Designing a nanobody against an Lrp/AsnC family transcriptional regulator

A phenylalanine, the only aromatic residue of the site, sits on a strand beside a helix and a short loop in this Lrp/AsnC family transcriptional regulator from Bacillota. The binder is a nanobody (VHH), edited step by step. Computation, not experiment, supplies every structure and decides whether an edit strengthens, weakens or maintains binding.

Target sequence: MRSLRGVGFLRQEILKVLEGDSRLTPAQIAVMLGTTEEAVQKEIERLENEGVIVGYSTLIDWEKTDRELVTANIAVKVTPQRGHGFDQTALRIAEFPEVDAVFLVSGDFDLLVMVEGATIKDIARFVATKLAVMDSVESCTTHFVLKKFKQNGRIFERQNGDERPNILL

Starting nanobody: QVQLQESGGGLVQPGGSLRLSCAASGFTSSALLESWVRQAPGEGREWVSSIFVDDGKTYYADSVKGRFTIARDNVKNTLYLLMDSLKSDDTAVYYCARIDKPGTFPISWGQGTQVTVSS

Computed backbone of the complex, before any changes:
């Protein structure tokens, strides 16, 4: 049985293991790391309480299901306001349920906003009714995701017979 | 370049009606979605109504539902907003906006037309 190292070392190893497979139980992680289930459970709870672990999610290849899903990356230019810079606008955008991610980015635009909808029309309606009307939003440029190859370190495999219609613009 | 021009605004008493028009000119493309957006003095912009060009499906903000009607004349390439039962809260500059289909969903805005509802 391996001896337990300091808390900082265990913390990093737990994060690395969960990043690879978040379905692993504290008992399984304890075996992998040579420590106790109790030590792992306590550290995971601490990481969650501290917000180091923000959440858990499943990466799904929706093209292999009956669900229609259209995703788009929207480049947003923000009009800076005194005392209410990019962060306030980003937080308001993040409240929309259509929005999957919001990043403050460098370069020619300010926020990268990732959205999902059942159809191209759903995304157009979101842009027109919610995003483009915000006072702090100067402009939007929409980039539809036509095909996903890799996300979160996982490769999307395609099989013969995928007849899902191409998204036409 | 698509150019949008609103018209039909004016002064009206509460309970009155107005019809706004938005004419599109210049280099045209396949319009996907057209909208009316308003801005009252000292307030942020508020979405009012939208229509999809291909199937005519319409959407309204709760604040105007049942009182306003969005419509489009595809032959004249003109967008309308019929406003009935106007209230003082409807006082605003009304803008038309258009999302075109090709490329990156380019958004064009008009210059605005003033609607004033006063007793």
């Amino acid at each position: 049985m391996r001896s337990l190292r300091g808390v900082g070392f265990l913390r990093q190893e737990i994060l690395k293991v969960l990043e690879g497979d978040s379905r692993l139980t504290p008992a399984q992680i304890a075996v992998m790391l040579g420590t106790t289930e109790e030590a792992v459970q306590k550290e995971i709870e601490r990481l969650e309480n501290e917000g180091v672990i923000v959440g858990y999610s499943t990466l799904i290849d929706w093209e292999k299901t009956d669900r229609e899903l259209v995703t788009a990356n929207i480049a947003v230019k923000v009009t800076p306001q005194r005392g209410h810079g990019f962060d306030q606008t980003a937080l308001r955008i993040a409240e929309f349920p259509e929005v999957d991610a919001v990043f403050l980015v460098s370069g020619d635009f300010d926020l990268l906003v990732m959205v999902e909808g059942a159809t191209i029309k759903d995304i157009a309606r979101f842009v027109a009714t919610k995003l483009a009307v915000m006072d702090s939003v100067e402009s939007c440029t929409t980039h539809f995701v036509l095909k996903k190859f890799k996300q979160n370190g996982r490769i999307f495999e395609r099989q013969n017979g995928d007849e899902r219609p191409n998204i036409l613009l | 370049q698509v150019q949008l021009q609103e018209s039909g605004g004016g002064l009206v008493q509460p309970g009155g009606s107005l019809r706004l028009s938005c004419a599109a000119s210049g280099f045209t493309s396949s319009a996907l979605l057209e909208s009316w957006v308003r801005q009252a003095p000292g307030e942020g912009r508020e979405w009012v109504s939208s229509i999809f060009v291909d199937d005519g499906k319409t959407y309204y903000a709760d604040s105007v539902k049942g009182r306003f009607t969005i419509a489009r004349d595809n032959v004249k390439n003109t967008l309308y907003l019929l406003m009935d039962s106007l209230k003082s809260d409807d006082t605003a500059v009304y803008y038309c906006a258009r999302i075109d289909k090709p490329g990156t969903f380019p958004i064009s805005w008009g210059q605005g037309t003033q609607v004033t509802v006063s007793s």

Numbering is sequential along each chain and follows no antibody scheme. All residues named from 120 upward belong to the target, and lower numbers belong to the binder.

In the starting model, Phe105 in the binder's CDR3 lies between the target's helix and strand, while Thr104 pairs its backbone with target Thr142. Binder Leu33 and Ile99 rest on the helix, and CDR2 meets its basic residues, Lys121 and Arg125. From the framework, Arg45 hydrogen-bonds to the backbone of the target's loop and forms a salt bridge with Asp135.

The first step changes leucine 32 to valine in CDR1 and serine 50 to histidine in CDR2. The old residues only graze target Ala124 and Thr129, respectively. The variant underperforms badly in silico and cannot be placed reliably on the target. Histidine may be too bulky for the serine's space, though neither edit is tested alone.

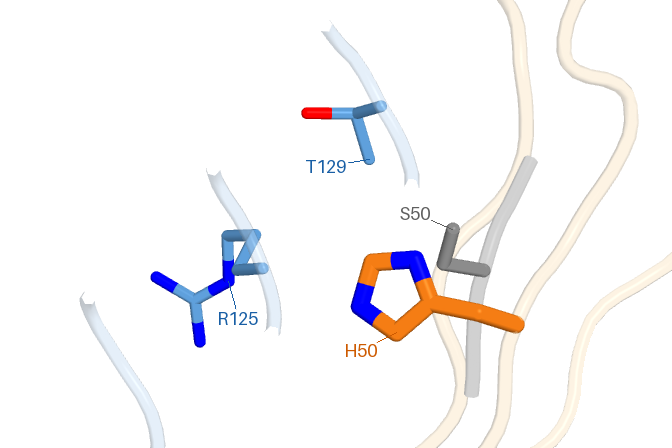
Serine 50 to histidine near target Arg125 and Thr129, with the old side chain gray, the new one orange and target residues blue. Dashes in these pictures mark polar contacts in a single prediction; the text goes by what most predictions agree on, which may be fewer bonds.

Next come leucine 33 to methionine in CDR1 and phenylalanine 105 to leucine. Leu33 rests on target Ala128, and Phe105 touches Ile120, Ala124, Thr142 and Phe144. Predicted binding is far weaker, and no dependable arrangement of the complex emerges. Both edits preserve hydrophobic character, so the cause is unclear.

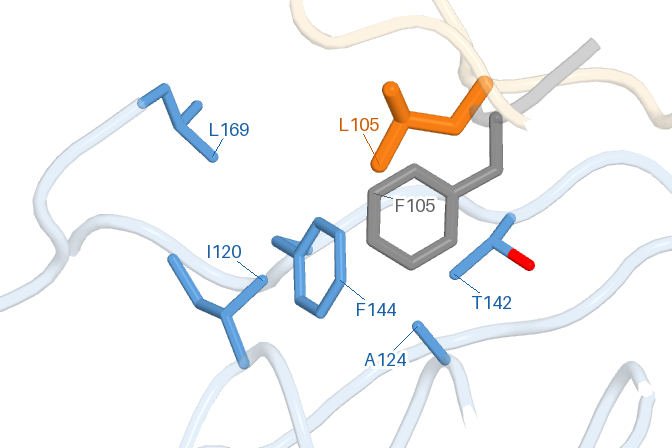
Phenylalanine 105 to leucine, with target Ile120, Ala124, Thr142 and Phe144.

Aspartate 54 to glutamine is paired with phenylalanine 105 to isoleucine. Asp54, in CDR2, forms a salt bridge with target Lys121, while Phe105 spans helix and strand. This design is far inferior by the score, and its position on the target is uncertain. The lost charge or isoleucine's branching near the backbone could be responsible.

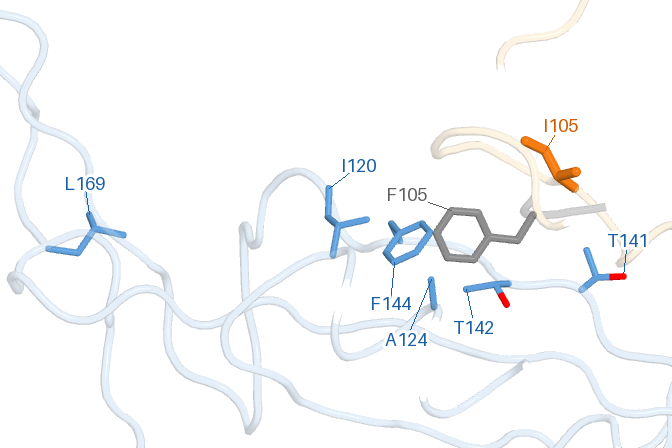
Phenylalanine 105 to isoleucine among target Ile120, Ala124, Thr142 and Phe144.

The next step changes leucine 33 to arginine and phenylalanine 52 to glycine. Leu33 contacts target Ala128, and Phe52 in CDR2 lies against Lys121. The variant is predicted to bind much more weakly, with no trustworthy model of its contacts. Arginine may be unwelcome beside an already basic helix, and glycine offers nothing to replace the ring.

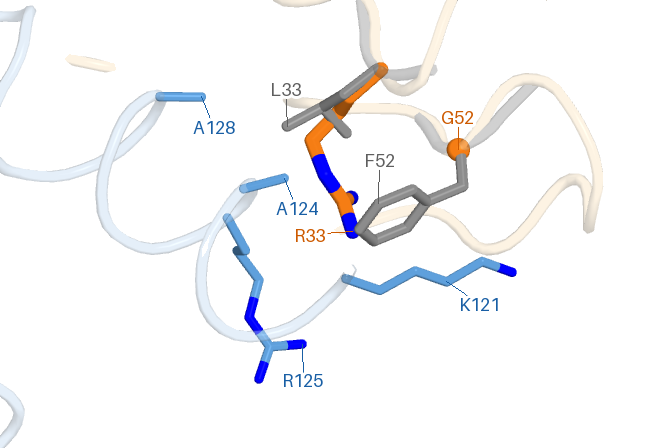
Leucine 33 to arginine and phenylalanine 52 to glycine, overlaid on the earlier pose by target Lys121, Arg125 and Ala128.

Serine 35 to arginine, tyrosine 59 to tryptophan and proline 102 to asparagine alter each CDR at once. Ser35 brushes target Ala128, Tyr59 lies against Arg125 and hydrogen-bonds to it, and Pro102 has no lasting contact. In silico the design underperforms by a wide margin. It finds no convincing placement, perhaps because the larger side chains crowd the helix.

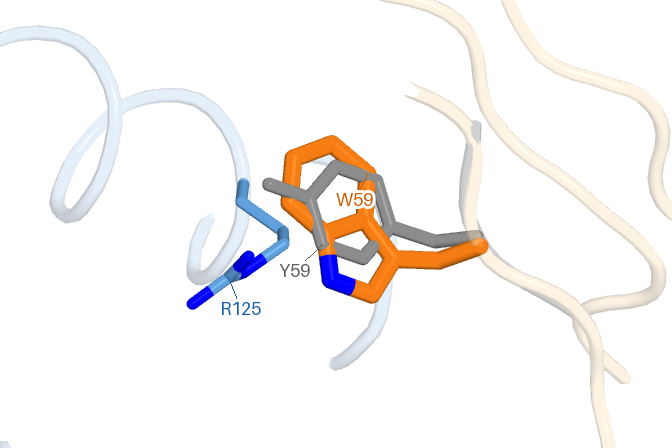
Tyrosine 59 to tryptophan, overlaid on the earlier pose beside target Arg125.

Still on the starting design, a step changes leucine 33 to methionine, phenylalanine 105 to methionine and isoleucine 107 to phenylalanine. Leu33 meets target Ala128, Phe105 spans helix and strand, and Ile107 in CDR3 skims Val127, Ala132 and Cys140. The result is about level by the score and is not kept. Met33 spreads over target Ala124, Arg125 and Ala128, while Phe107 covers Val127, Ala128 and Ala132 and pairs with the Cys140 backbone. Met105 holds the strand but leaves the helix, so gains and losses may cancel.

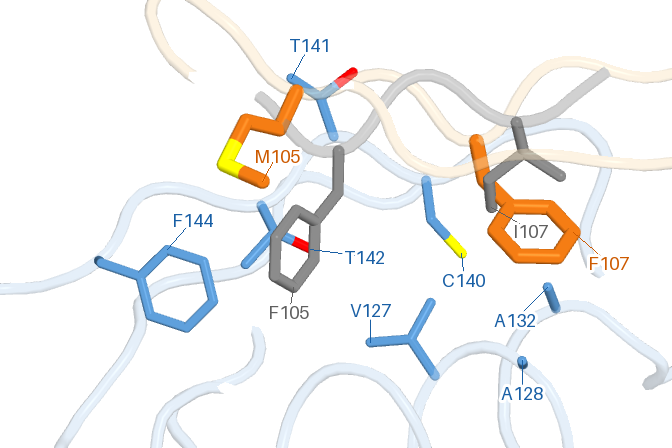
Phenylalanine 105 to methionine and isoleucine 107 to phenylalanine, with target Val127, Ala132, Cys140, Thr142 and Phe144.

Phenylalanine 105 to methionine is then combined with phenylalanine 52 to isoleucine, replacing the rings that touch target Phe144 and Lys121, respectively. Binding is predicted to be much weaker, and the complex cannot be modelled with confidence. Since Met105 is tolerated in the previous step, suspicion falls on Ile52, although the companion edits there may have compensated for the methionine.

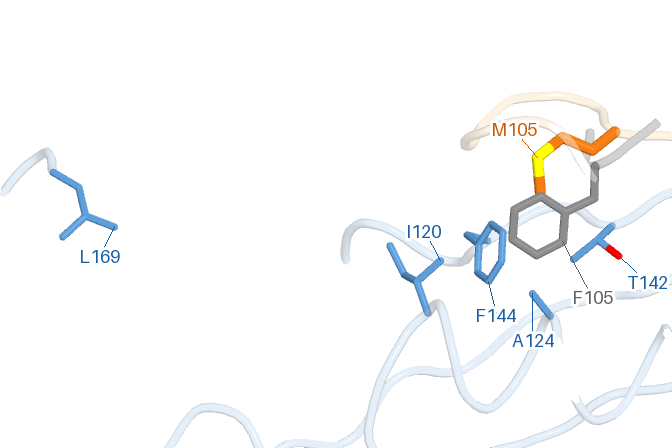
Phenylalanine 105 to methionine beside target Ile120, Ala124, Thr142 and Phe144.

Another step changes phenylalanine 105 to leucine and proline 106 to glutamate. Phe105 reaches from target Ile120 to Phe144, whereas its CDR3 neighbor Pro106 has no stable partner. The variant outperforms the start in silico and becomes the best design so far. Leu105 trades target Ile120 for Ile123 and keeps Ala124, Thr142 and Phe144. Glu106 lies against target Thr141 and hydrogen-bonds to it, and Thr104 adds a hydrogen bond to Thr142. A firmer hold on the strand plausibly outweighs Ile99's reduced contact with the helix.

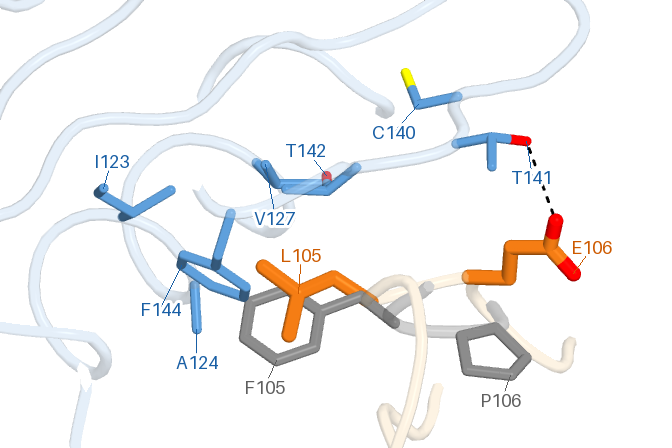
Phenylalanine 105 to leucine and proline 106 to glutamate, with target Ile123, Ala124, Thr141, Thr142 and Phe144.

On that design come isoleucine 99 to valine and glutamate 106 to arginine, both in CDR3. Ile99 now only grazes target Ala124 and Ala128, and Glu106 bonds to Thr141. By the score, the variant is far inferior. Val99 just reaches Ala128, Arg106 finds no steady partner, and Thr104 loses its added hydrogen bond. The long, positive arginine probably cannot replace glutamate as a hydrogen-bond acceptor, though valine may also contribute.

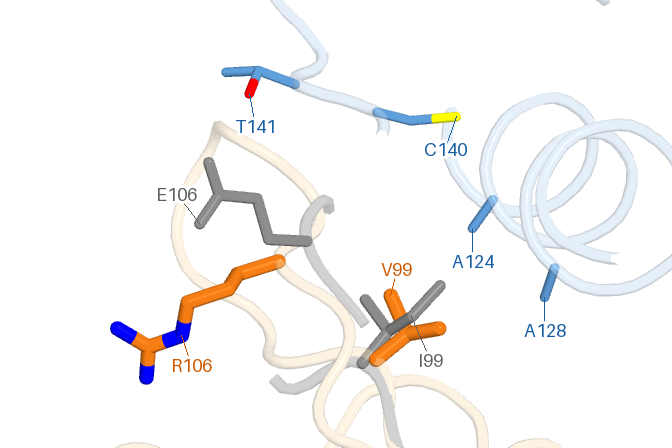
Glutamate 106 to arginine and isoleucine 99 to valine, with target Ala124, Ala128, Cys140 and Thr141.

The following step changes lysine 101 to arginine, threonine 104 to proline and glutamate 106 to proline. Lys101 has no regular contact, while Thr104 and Glu106 hydrogen-bond to target Thr142 and Thr141. The design is predicted to bind more weakly. Arg101 stays free, Pro104 rests on target His143, and Pro106 skims Cys140 and Thr141. Leu105 loses much of its packing, although Leu33 and Ile99 gain some on the helix. Proline has neither a backbone NH nor a polar side chain, which likely loosens the hold on the strand.

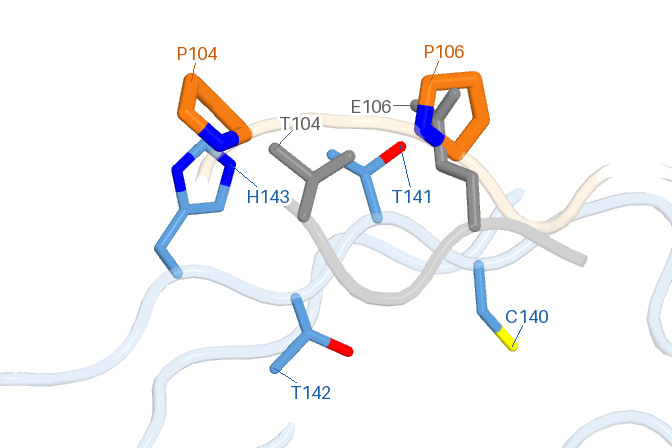
Threonine 104 to proline and glutamate 106 to proline along target Cys140, Thr141, Thr142 and His143.

Lysine 57 to threonine in CDR2 comes with glycine 103 to leucine in CDR3. Lys57 does not engage the target steadily, and Gly103 lightly touches Thr142 and Phe144. This pair is superior by the score, and both edits are carried forward. Thr57 remains unengaged, but Leu103 settles against target Ile120 and Phe144. Covering that hydrophobic patch is the likelier explanation, though the edits are not separated.

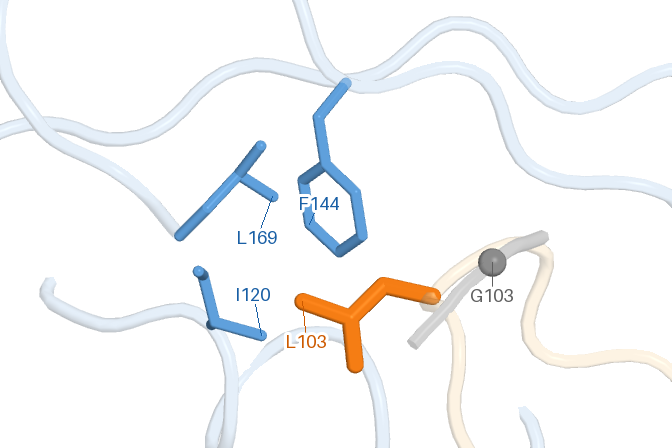
Glycine 103 to leucine near target Ile120, Phe144 and Leu169.

A further step changes threonine 104 to asparagine, glutamate 106 to tyrosine and isoleucine 107 to tryptophan. Thr104 and Glu106 bond to the target's strand, and Ile107 now rests on Ala132. The variant greatly underperforms the best design so far in silico. Asn104 bonds to target His143 instead of Thr142, Tyr106 hardly reaches the strand, and Trp107 covers Ala128 and Ala132. Binder Arg45 also loses its salt bridge. Extra packing apparently fails to repay the lost polar contacts.

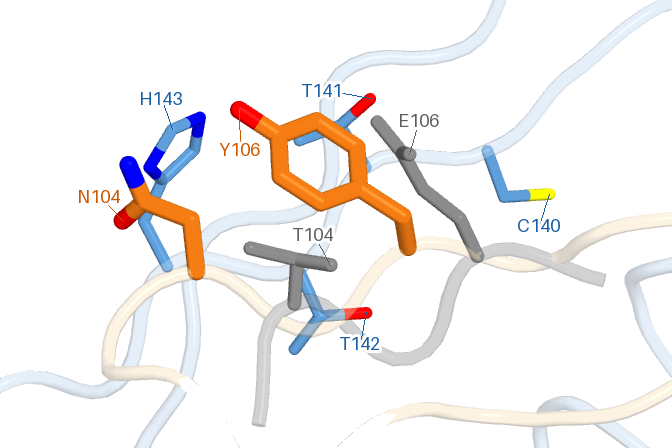
Threonine 104 to asparagine and glutamate 106 to tyrosine beside target Cys140, Thr141, Thr142 and His143.

Next are tyrosine 59 to glutamate and glutamate 106 to serine. Tyr59 lies against target Arg125, and Glu106 bonds to Thr141. Much weaker binding is predicted. Glu59 gains a salt bridge with Arg125, but Ser106 makes no lasting contact and Leu105 slips off target Ile123. Serine is probably too short to reach Thr141, and removing the tyrosine ring may carry its own cost.

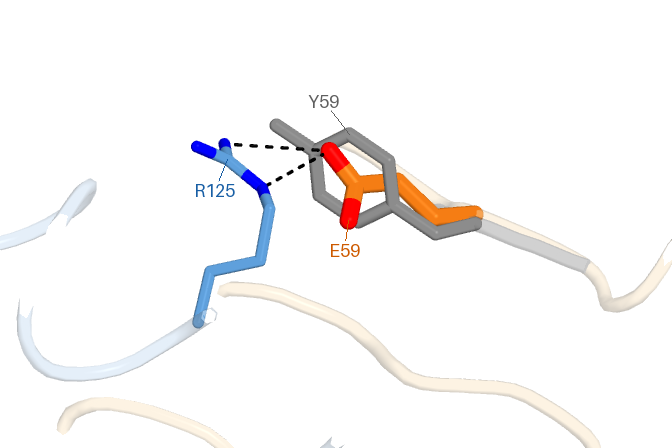
Tyrosine 59 to glutamate beside target Arg125.

Aspartate 55 to glutamate in CDR2 joins threonine 104 to leucine and glutamate 106 to isoleucine. Asp55 forms a salt bridge with target Lys121, and the others bond to the strand. The score rates this design far inferior. Glu55 keeps the bridge, Leu104 lies on target Thr141 and His143, and Ile106 only brushes Thr141. Losing the hydrogen bonds at 104 and 106 is a likely cause, even though Leu105 takes over backbone pairing with Thr142.

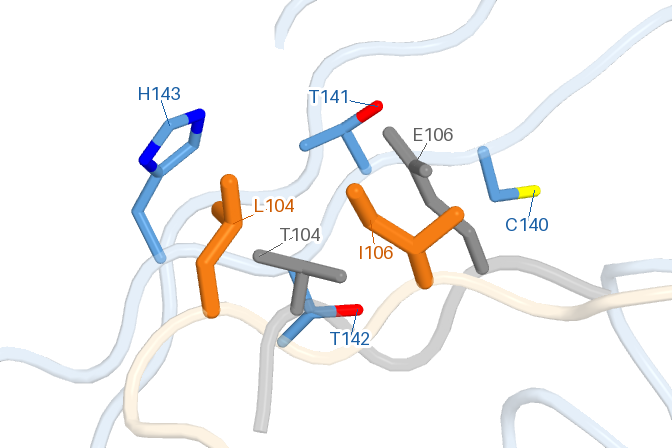
Threonine 104 to leucine and glutamate 106 to isoleucine, with target Cys140, Thr141, Thr142 and His143.

Another step changes phenylalanine 52 to aspartate, leucine 105 to glutamine and glutamate 106 to threonine. Phe52 contacts target Lys121, Leu105 sits between helix and strand, and Glu106 holds Thr141. The variant underperforms severely in silico, leaving no reliable model of the interface. A polar glutamine probably suits the largely hydrophobic surroundings poorly, but any of the edits could contribute.

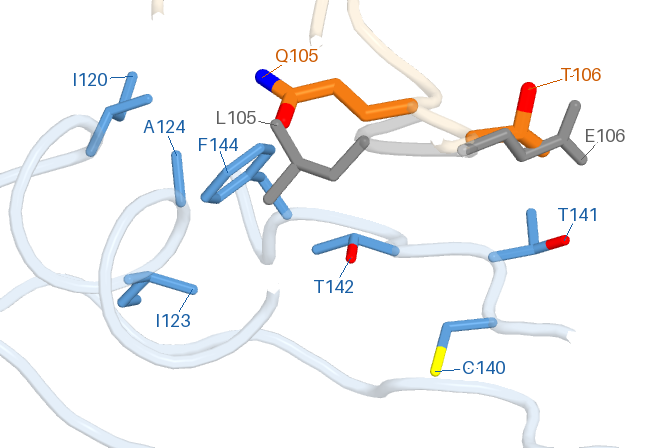
Leucine 105 to glutamine and glutamate 106 to threonine among target Ile123, Ala124, Thr141, Thr142 and Phe144.

Leucine 105 to tryptophan is tried with isoleucine 107 to leucine. Leu105 touches target Ile123, Ala124, Thr142 and Phe144, and Ile107 touches Ala132. The design is predicted to bind far more weakly. Trp105 lies against target Ile120 and Phe144, Leu107 keeps Ala132, and both make backbone bonds to the strand. However, binder Thr104 loses its backbone pairing and Arg45 its salt bridge, suggesting that the large ring may shift how the nanobody sits.

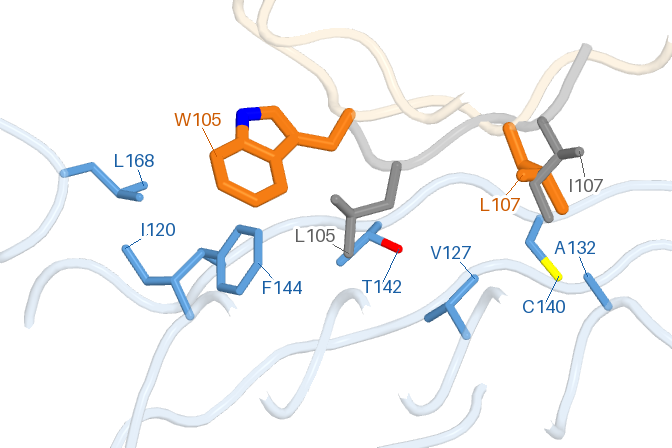
Leucine 105 to tryptophan and isoleucine 107 to leucine, with target Ile120, Ala132, Cys140, Thr142 and Phe144.

The next step changes serine 29 to phenylalanine and leucine 33 to methionine in CDR1, and lysine 101 to asparagine in CDR3. Of the old residues, only Leu33 has a steady contact, with target Ala128. The variant is predicted to bind more tightly and is kept. Met33 extends across target Ala124, Arg125 and Ala128, while Phe29 and Asn101 have no consistent partners. The flexible methionine may fit the helix better, though its effect is not isolated.

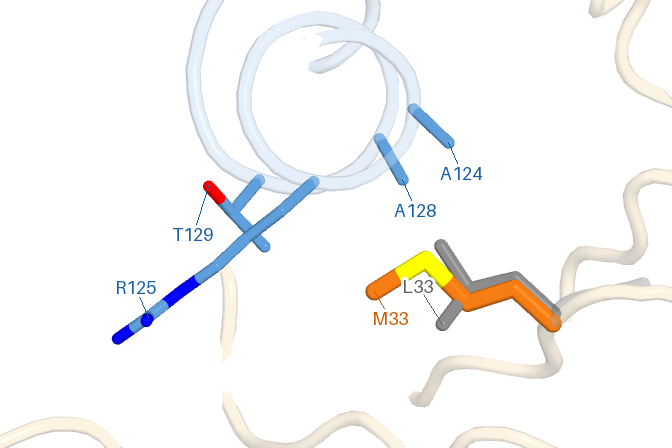
Leucine 33 to methionine near target Ala124, Arg125, Ala128 and Thr129.

This design is the best overall and far outperforms the start in silico, with a confidently modelled interface. It carries Phe29, Met33, Thr57, Asn101, Leu103, Leu105 and Glu106.

Final nanobody: QVQLQESGGGLVQPGGSLRLSCAASGFTFSALMESWVRQAPGEGREWVSSIFVDDGTTYYADSVKGRFTIARDNVKNTLYLLMDSLKSDDTAVYYCARIDNPLTLEISWGQGTQVTVSS

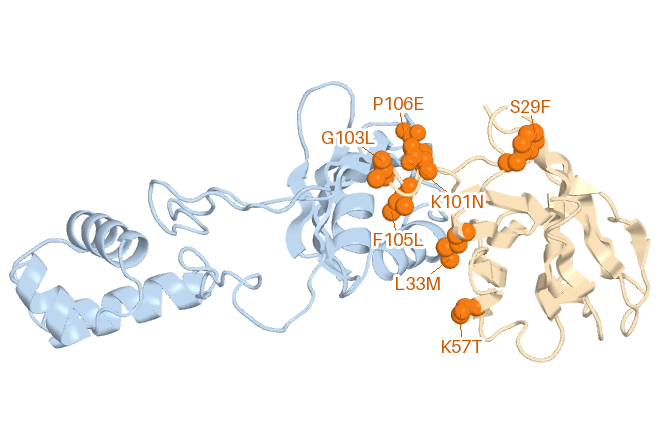
The whole final complex, with the target pale blue, the binder pale orange and side chains that differ from the start as orange spheres.

The predictions favor a CDR3 that hydrogen-bonds along the target's strand and covers the hydrophobic surface beside it. That means Thr104 pairing with target Thr142, glutamate at 106 reaching Thr141, a medium-sized hydrophobic side chain at 105, and leucine at 103, although its packing on Ile120 and Phe144 is not among the final model's steady contacts. Against the helix, they favor a flexible hydrophobic residue at 33, aromatics at 52 and 59, and acids at 54 and 55 for target Lys121. Framework Val37, Arg45, Trp47 and Trp109, never edited here, join Ile107 in holding the target's loop.

The predictions disfavor designs that replace Thr104, Glu106 or Phe52, put a polar or very large residue at 105, or add arginine facing the helix, though all these edits come in combinations. Context matters too: Met33 with Leu105 fares very poorly on the starting design, yet both belong to the best one, so the predictions favor that pair only alongside other edits, among them the glutamate that bonds to the strand.